# Recognition of a bacterial ferredoxin domain by a nanobody

The site on this bacterial 2Fe-2S ferredoxin-type domain posed a problem of mixed chemistry. Acidic and basic side chains lay close together across its strands and loops, with few hydrophobic residues among them, so a charge that complemented one residue could repel its neighbour.

Target: MNKRQISFTDDKYEPVELPDEACLSEHLTVQNSPILFGCRIGICGTCLVEVVSEKDPLTERTENEKEFLDALLPDRKECRLACQVNINTDIKLKKIEL

Starting nanobody: QVQLVESGGGLVQAGGSLRLSCAASRSISGISNIGWYRQAPGKQRELVADIFRNGNIFYADSVKGRFTIARDNAKNTAYLQMNSLKPEDTAVYYCNAESFSGGYENLWGQGTQVTVSS

The two are predicted to dock like this:
């Protein structure tokens, strides 16, 4: 009941099963995901993704994440910085290139 | 062996419309999302559209505003309305469904050809 499935729009990557509340940046690697991580504190944008989830809304954006996304992508509610996401539901991720 | 069955493909003129349907061959409890990938000759398969049980939707950027996906949860069926079709939409369209309840299942259809002539 506490396991969550993380799948990707890139079908070369199989879903990753993570415990509830897991931080994506601590579990996703270059071997198991298309998502790259840089600063991990929400300021660089390397981990930018579009997210679709079973639960609406997903977790709240952090302060750094909000500042970044409001400046760069103010109309894209579905976008997150993956390093700022602790999962609370099954999700599907699309990597966004800037 | 559960399979997804696509229908509604065919040949259409540029600017035209098609509607694809995808149904499971038998009832599948716990389908999380259902949608379509497409593959053109010589290209990698790409996600076109995907709809979750709760109605949340993903669209590829190349189809936003032209394609609409819908889901009938009672029938485990998804529909893809494709409007304003372009020759670059020509591909085999594969229905895909994922279920995470009780373990991961990944279901694929056999594909339906969509051809858009200029």

Numbering is sequential along each chain, with no antibody scheme applied. All structures and effects on binding were computed, and none was measured.

In the starting model, the binder's CDR2 lay across the target's V52, S53 and E54, while its CDR3 reached target Q5 and P15. Binder R45 formed a salt bridge with target D11, D61 with target K94, and both D50 and E98 with target K92.

Variant 1. With F to R at position 58 and E to L at position 98, predicted affinity sank far below the running best, still the starting design. F58 in CDR2 had packed against target T9, E50, V52 and K94, and E98 in CDR3 had paired with target K92. No reliable pose emerged, so the damage could not be divided between the edits.

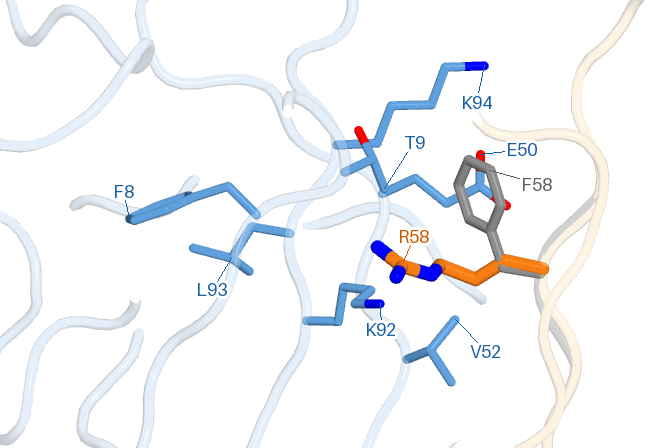
F to R at position 58, overlaid on the earlier pose near target T9, E50, V52 and K94, with the old side chain gray, the new one orange and target residues blue. Each close-up shows one of several predicted models, with close polar atoms joined by dashes; the description keeps to bonds found in a majority of the models.

Variant 2. Once F to Y at position 52 and N to D at position 54 were made, the modelled interaction was severely undermined. In CDR2, F52 had rested on target V52, S53, E54 and K92, and N54 had hydrogen-bonded to the backbone of target S53 and E54. The variant could not be placed with confidence. Aspartate lacks the amide donor and may also have repelled target E54.

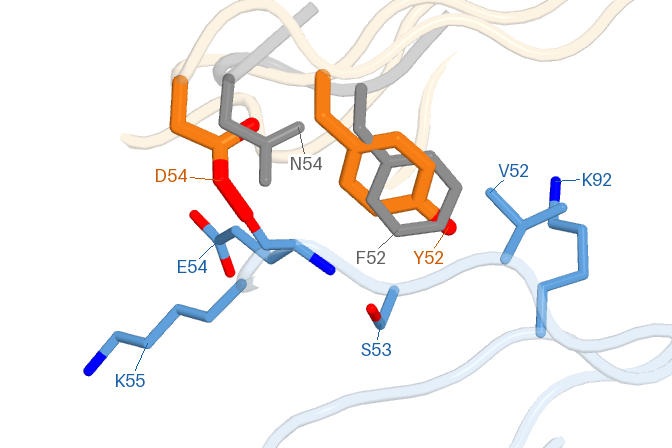
F to Y at position 52 and N to D at position 54, near target V52, S53, E54 and K92.

Variant 3. The computed outcome for R to K at position 53 and I to T at position 57 was a gain. Both were peripheral CDR2 residues: position 53 lost a glancing contact with target E54, and position 57 still only brushed target V52. Binder D61 moved near the like-charged target E50. These contacts did not explain the gain, but both edits were carried forward.

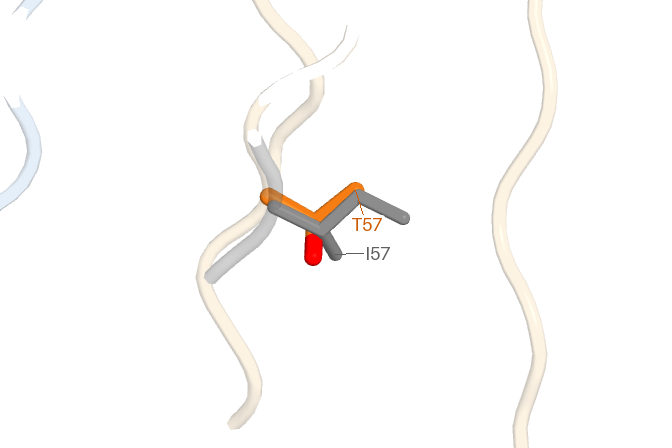
I to T at position 57, with no target residue close enough to draw.

Variant 4. With Y to H at position 59 and F to I at position 100, affinity probably fell far below the running best. Y59 in CDR2 had only grazed target K94, whereas F100 in CDR3 had packed on target Q5 and P15. No dependable pose remained. Loss of the flat ring was a plausible, untested cause.

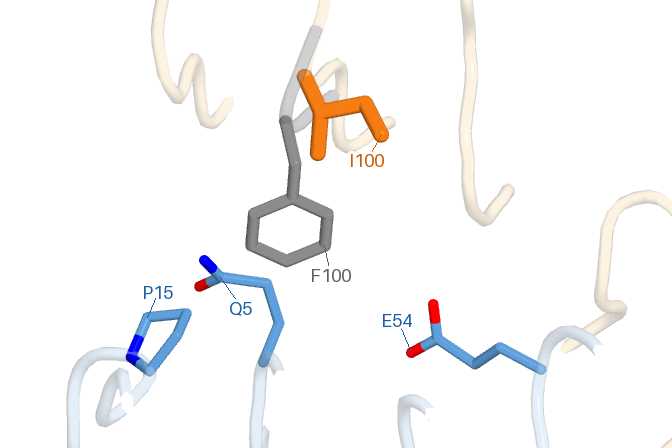
F to I at position 100, overlaid on the earlier pose near target Q5 and P15.

Variant 5. Once N to K at position 54 and E to L at position 98 were made, the predicted interaction was strengthened. K54 gave up the backbone hydrogen bonds but still lay against target E54, whose charge it may have complemented. L98 exchanged a salt bridge for light contact with target S7, P15 and K92. Binder D50 also lost its bridge to target K92, and S32 its hydrogen bond to target E54, but F52 extended its packing to target D90. The pair entered the running best, and the tolerance of L98 cast suspicion on R58 in variant 1.

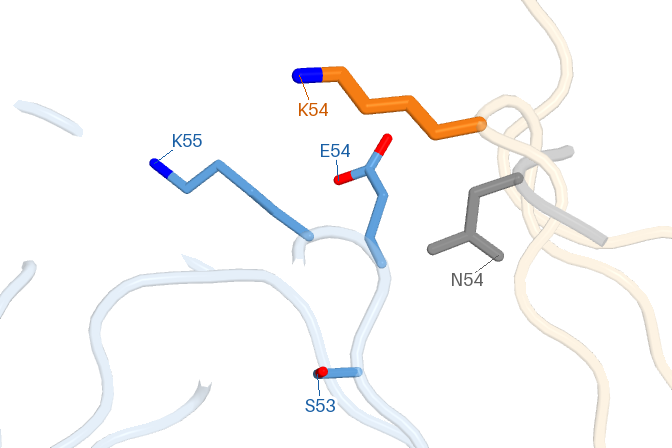
N to K at position 54, near target S53, E54 and K55.

Variant 6. The predicted result of N to V at position 56 and F to W at position 100 was a loss. N56 in CDR2 had hydrogen-bonded to target D56 and the backbone of target S53; valine merely packed on target E54. W100 kept the old packing and added a hydrogen bond to target Q5, so the missing amide seemed the likelier cause.

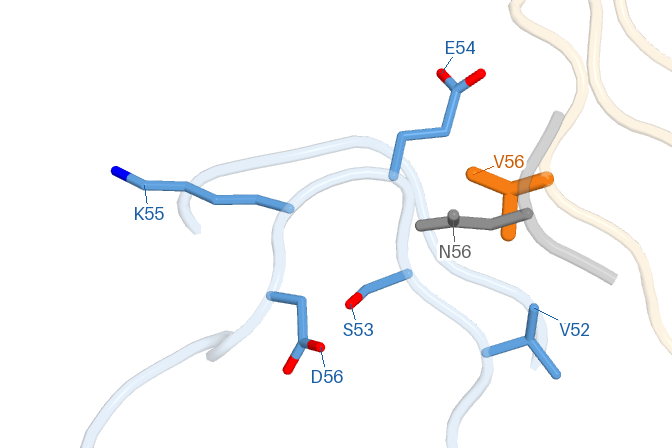
N to V at position 56, near target S53, E54 and D56.

Variant 7. With F to Y at position 58 and L to D at position 98, expected affinity dropped far below the running best. No convincing pose was found. The edits had added a hydroxyl to the ring lying on target T9, E50, V52 and K94, and a short acid where leucine had skimmed target P15.

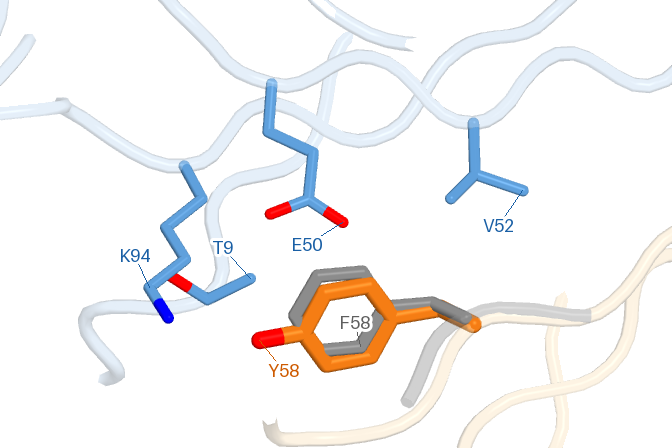
F to Y at position 58, near target T9, E50, V52 and K94.

Variant 8. Once F to Y at position 58 and F to H at position 100 were made, the modelled interaction was preserved at about the level of the running best. Y58 retained only target T9 and V52, and H100 only target Q5. New contacts from binder S32 and L98 to target Q5, and from Y104 to target E17, may have compensated. Neither edit was kept, but the result pointed toward D98 as the difficulty in variant 7.

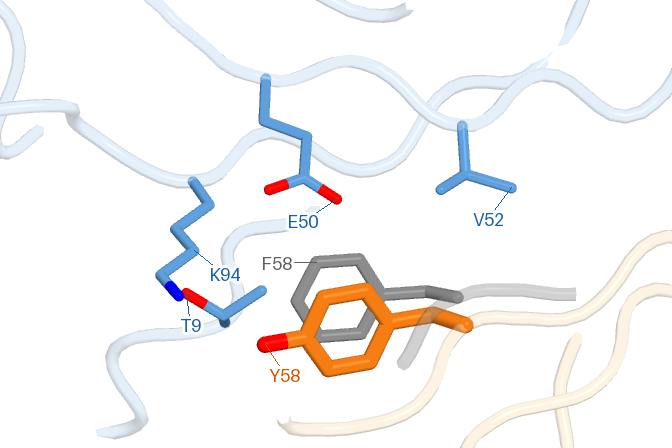
F to Y at position 58, beside target T9, E50, V52 and K94.

Variant 9. The computed outcome for K to N at position 54 and F to Y at position 100 was a large loss. N54 recovered its backbone hydrogen bonds, but Y100 left target Q5 and P15 and only grazed target K3 and D90. Binder K64 also lost a salt bridge to target E50. Either edit could have been responsible.

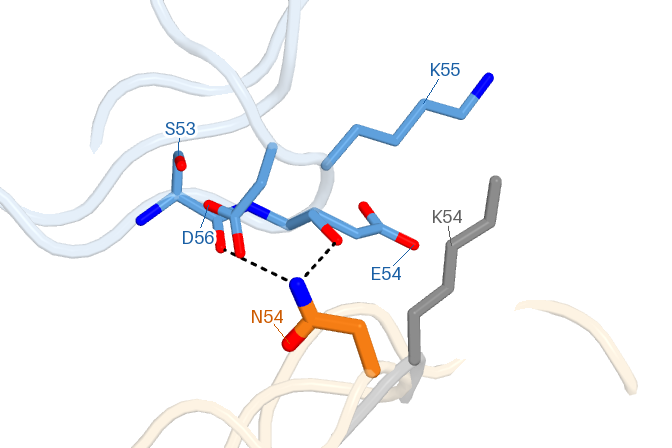
K to N at position 54, near target S53, E54 and K55.

Variant 10. With F to S at position 58 and F to W at position 100, affinity probably sank far below the running best. W100 still covered target Q5 and P15 and also reached target E17. S58 touched only target V52, suggesting that serine was too small to cover the patch beneath the ring.

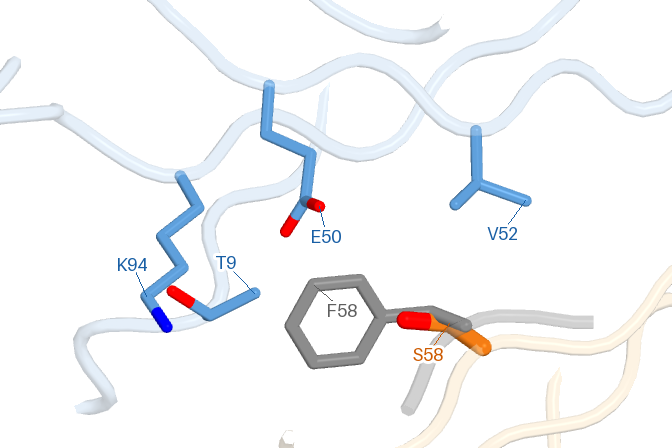
F to S at position 58, near target T9, E50, V52 and K94.

Variant 11. Once D to Q at position 50 and F to S at position 100 were made, the predicted interaction was greatly weakened. The edits removed a CDR2 acid lying against target K92 and the ring on target Q5 and P15. Without a trustworthy pose, their effects could not be separated.

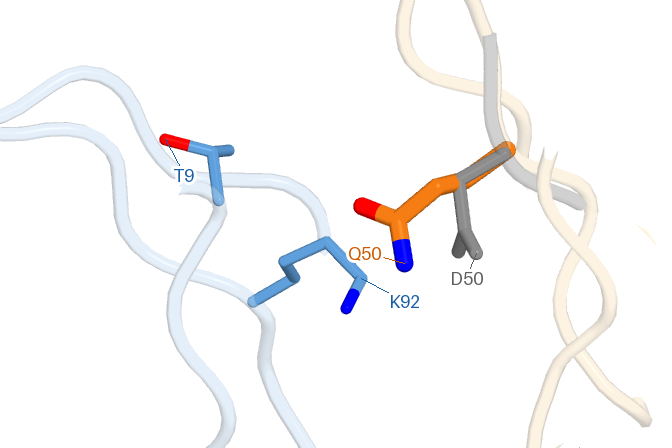
D to Q at position 50, overlaid on the earlier pose near target T9 and K92.

Variant 12. The modelled outcome for G to S at position 30 and S to D at position 99 was a gain. Neither position, in CDR1 and CDR3 respectively, made lasting contact with the target before or after. Binder D50 regained its salt bridge to target K92, perhaps through an indirect effect on loop shape. Both edits were carried forward.

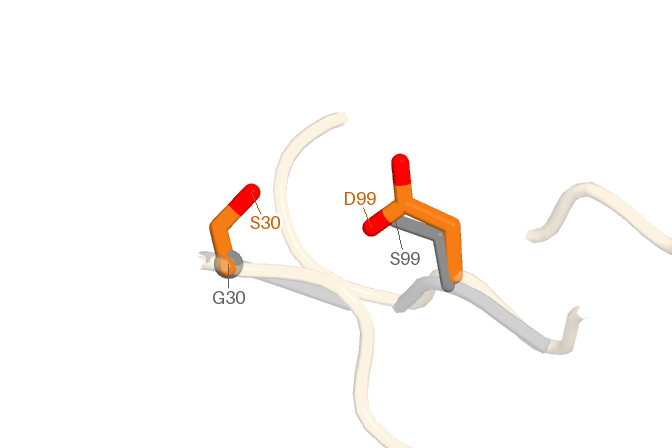
G to S at position 30 and S to D at position 99, with no target residue close enough to draw.

Variant 13. With L to F at position 98 and F to L at position 100, predicted affinity fell far below the running best. Both original residues had packed on target P15, and F100 on target Q5 as well. The swap yielded no reliable pose, suggesting that shape mattered here beyond hydrophobicity.

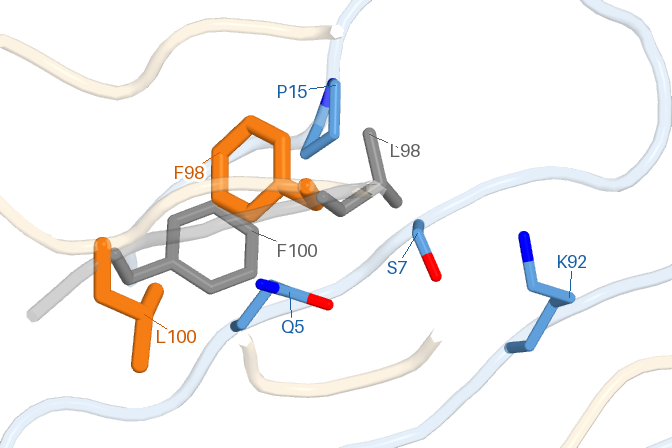
L to F at position 98 and F to L at position 100, near target Q5, S7, P15 and K92.

Variant 14. Once T to I at position 57 and F to N at position 100 were made, the computed interaction was badly undermined. Position 57 still brushed target V52, but N100 held no stable contact, and binder Y104 left target E14 while gaining target Q5. The contacts implicated CDR3, although the reversal at position 57 may have contributed.

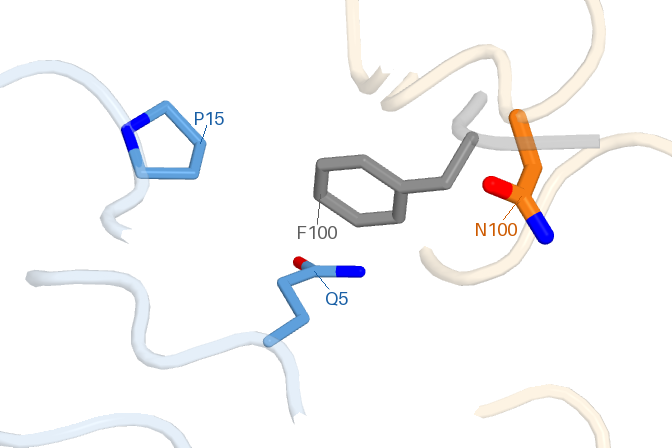
F to N at position 100, near target Q5 and P15.

Variant 15. The predicted result of Y to H at position 104 and N to T at position 106, both in CDR3, was a loss. Y104 had hydrogen-bonded to target E14 and packed on target E14 and P15. H104 bonded to target Q5 and E17 instead, while T106 turned a faint contact with target E14 into a hydrogen bond. The new bonds apparently did not replace the tyrosine's packing.

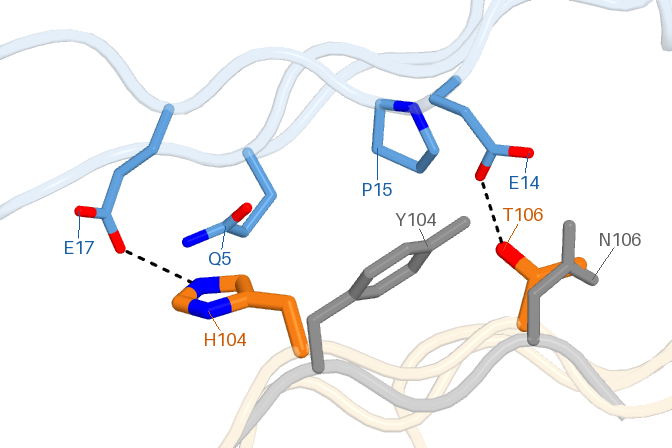
Y to H at position 104 and N to T at position 106, near target Q5, E14, P15 and E17.

Variant 16. With F to N at position 58 and F to Q at position 100, affinity probably dropped far below the running best. N58 kept only target V52, and Q100 merely skimmed target D90. Hydrogen bonds appeared elsewhere, from binder S32, N33 and Y37, but evidently did not offset the loss of both rings.

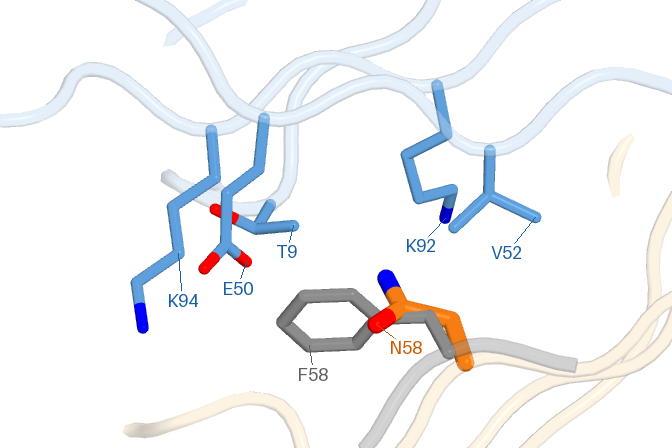
F to N at position 58, near target T9, E50, V52 and K94.

The best design was variant 12, which also carried the edits of variants 3 and 5. Its predicted binding was far better than that of the starting design, with moderate confidence in the modelled interface.

Final nanobody: QVQLVESGGGLVQAGGSLRLSCAASRSISSISNIGWYRQAPGKQRELVADIFKKGNTFYADSVKGRFTIARDNAKNTAYLQMNSLKPEDTAVYYCNALDFSGGYENLWGQGTQVTVSS

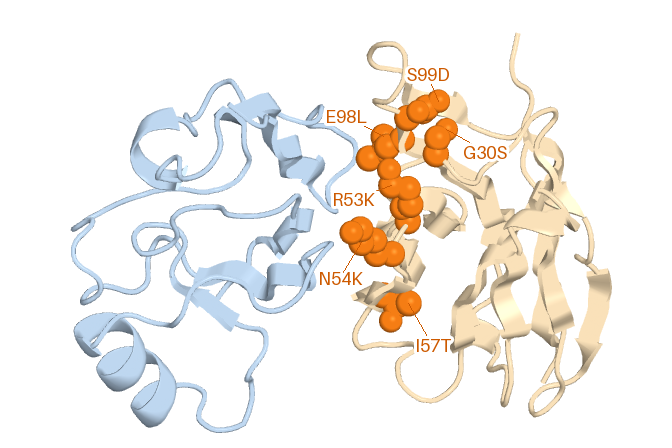
The final complex, with the target pale blue, the binder pale orange and side chains differing from the start as orange spheres.

The predictions favored aromatic rings laid across this polar surface: binder F52 over target V52 to E54 and D90 to K92, F58 over target T9, E50, V52 and K94, F100 on target Q5 and P15, and Y104 on target E14 and P15. Around these they favored an acid at binder position 50 facing target K92, an amide at 56 bonding to target S53 and D56, and lysine at 54 together with leucine at 98. Framework R45 and K64, never edited, paired with target D11 and E50.

Because edits came in pairs, individual preferences remained inferences. The predictions disfavored variants with a non-aromatic residue at binder position 58 or 100, or with aspartate at 54 or 98. Even among rings, only Y58 with H100 held level, and extra hydrogen bonds did not appear to make up for lost packing.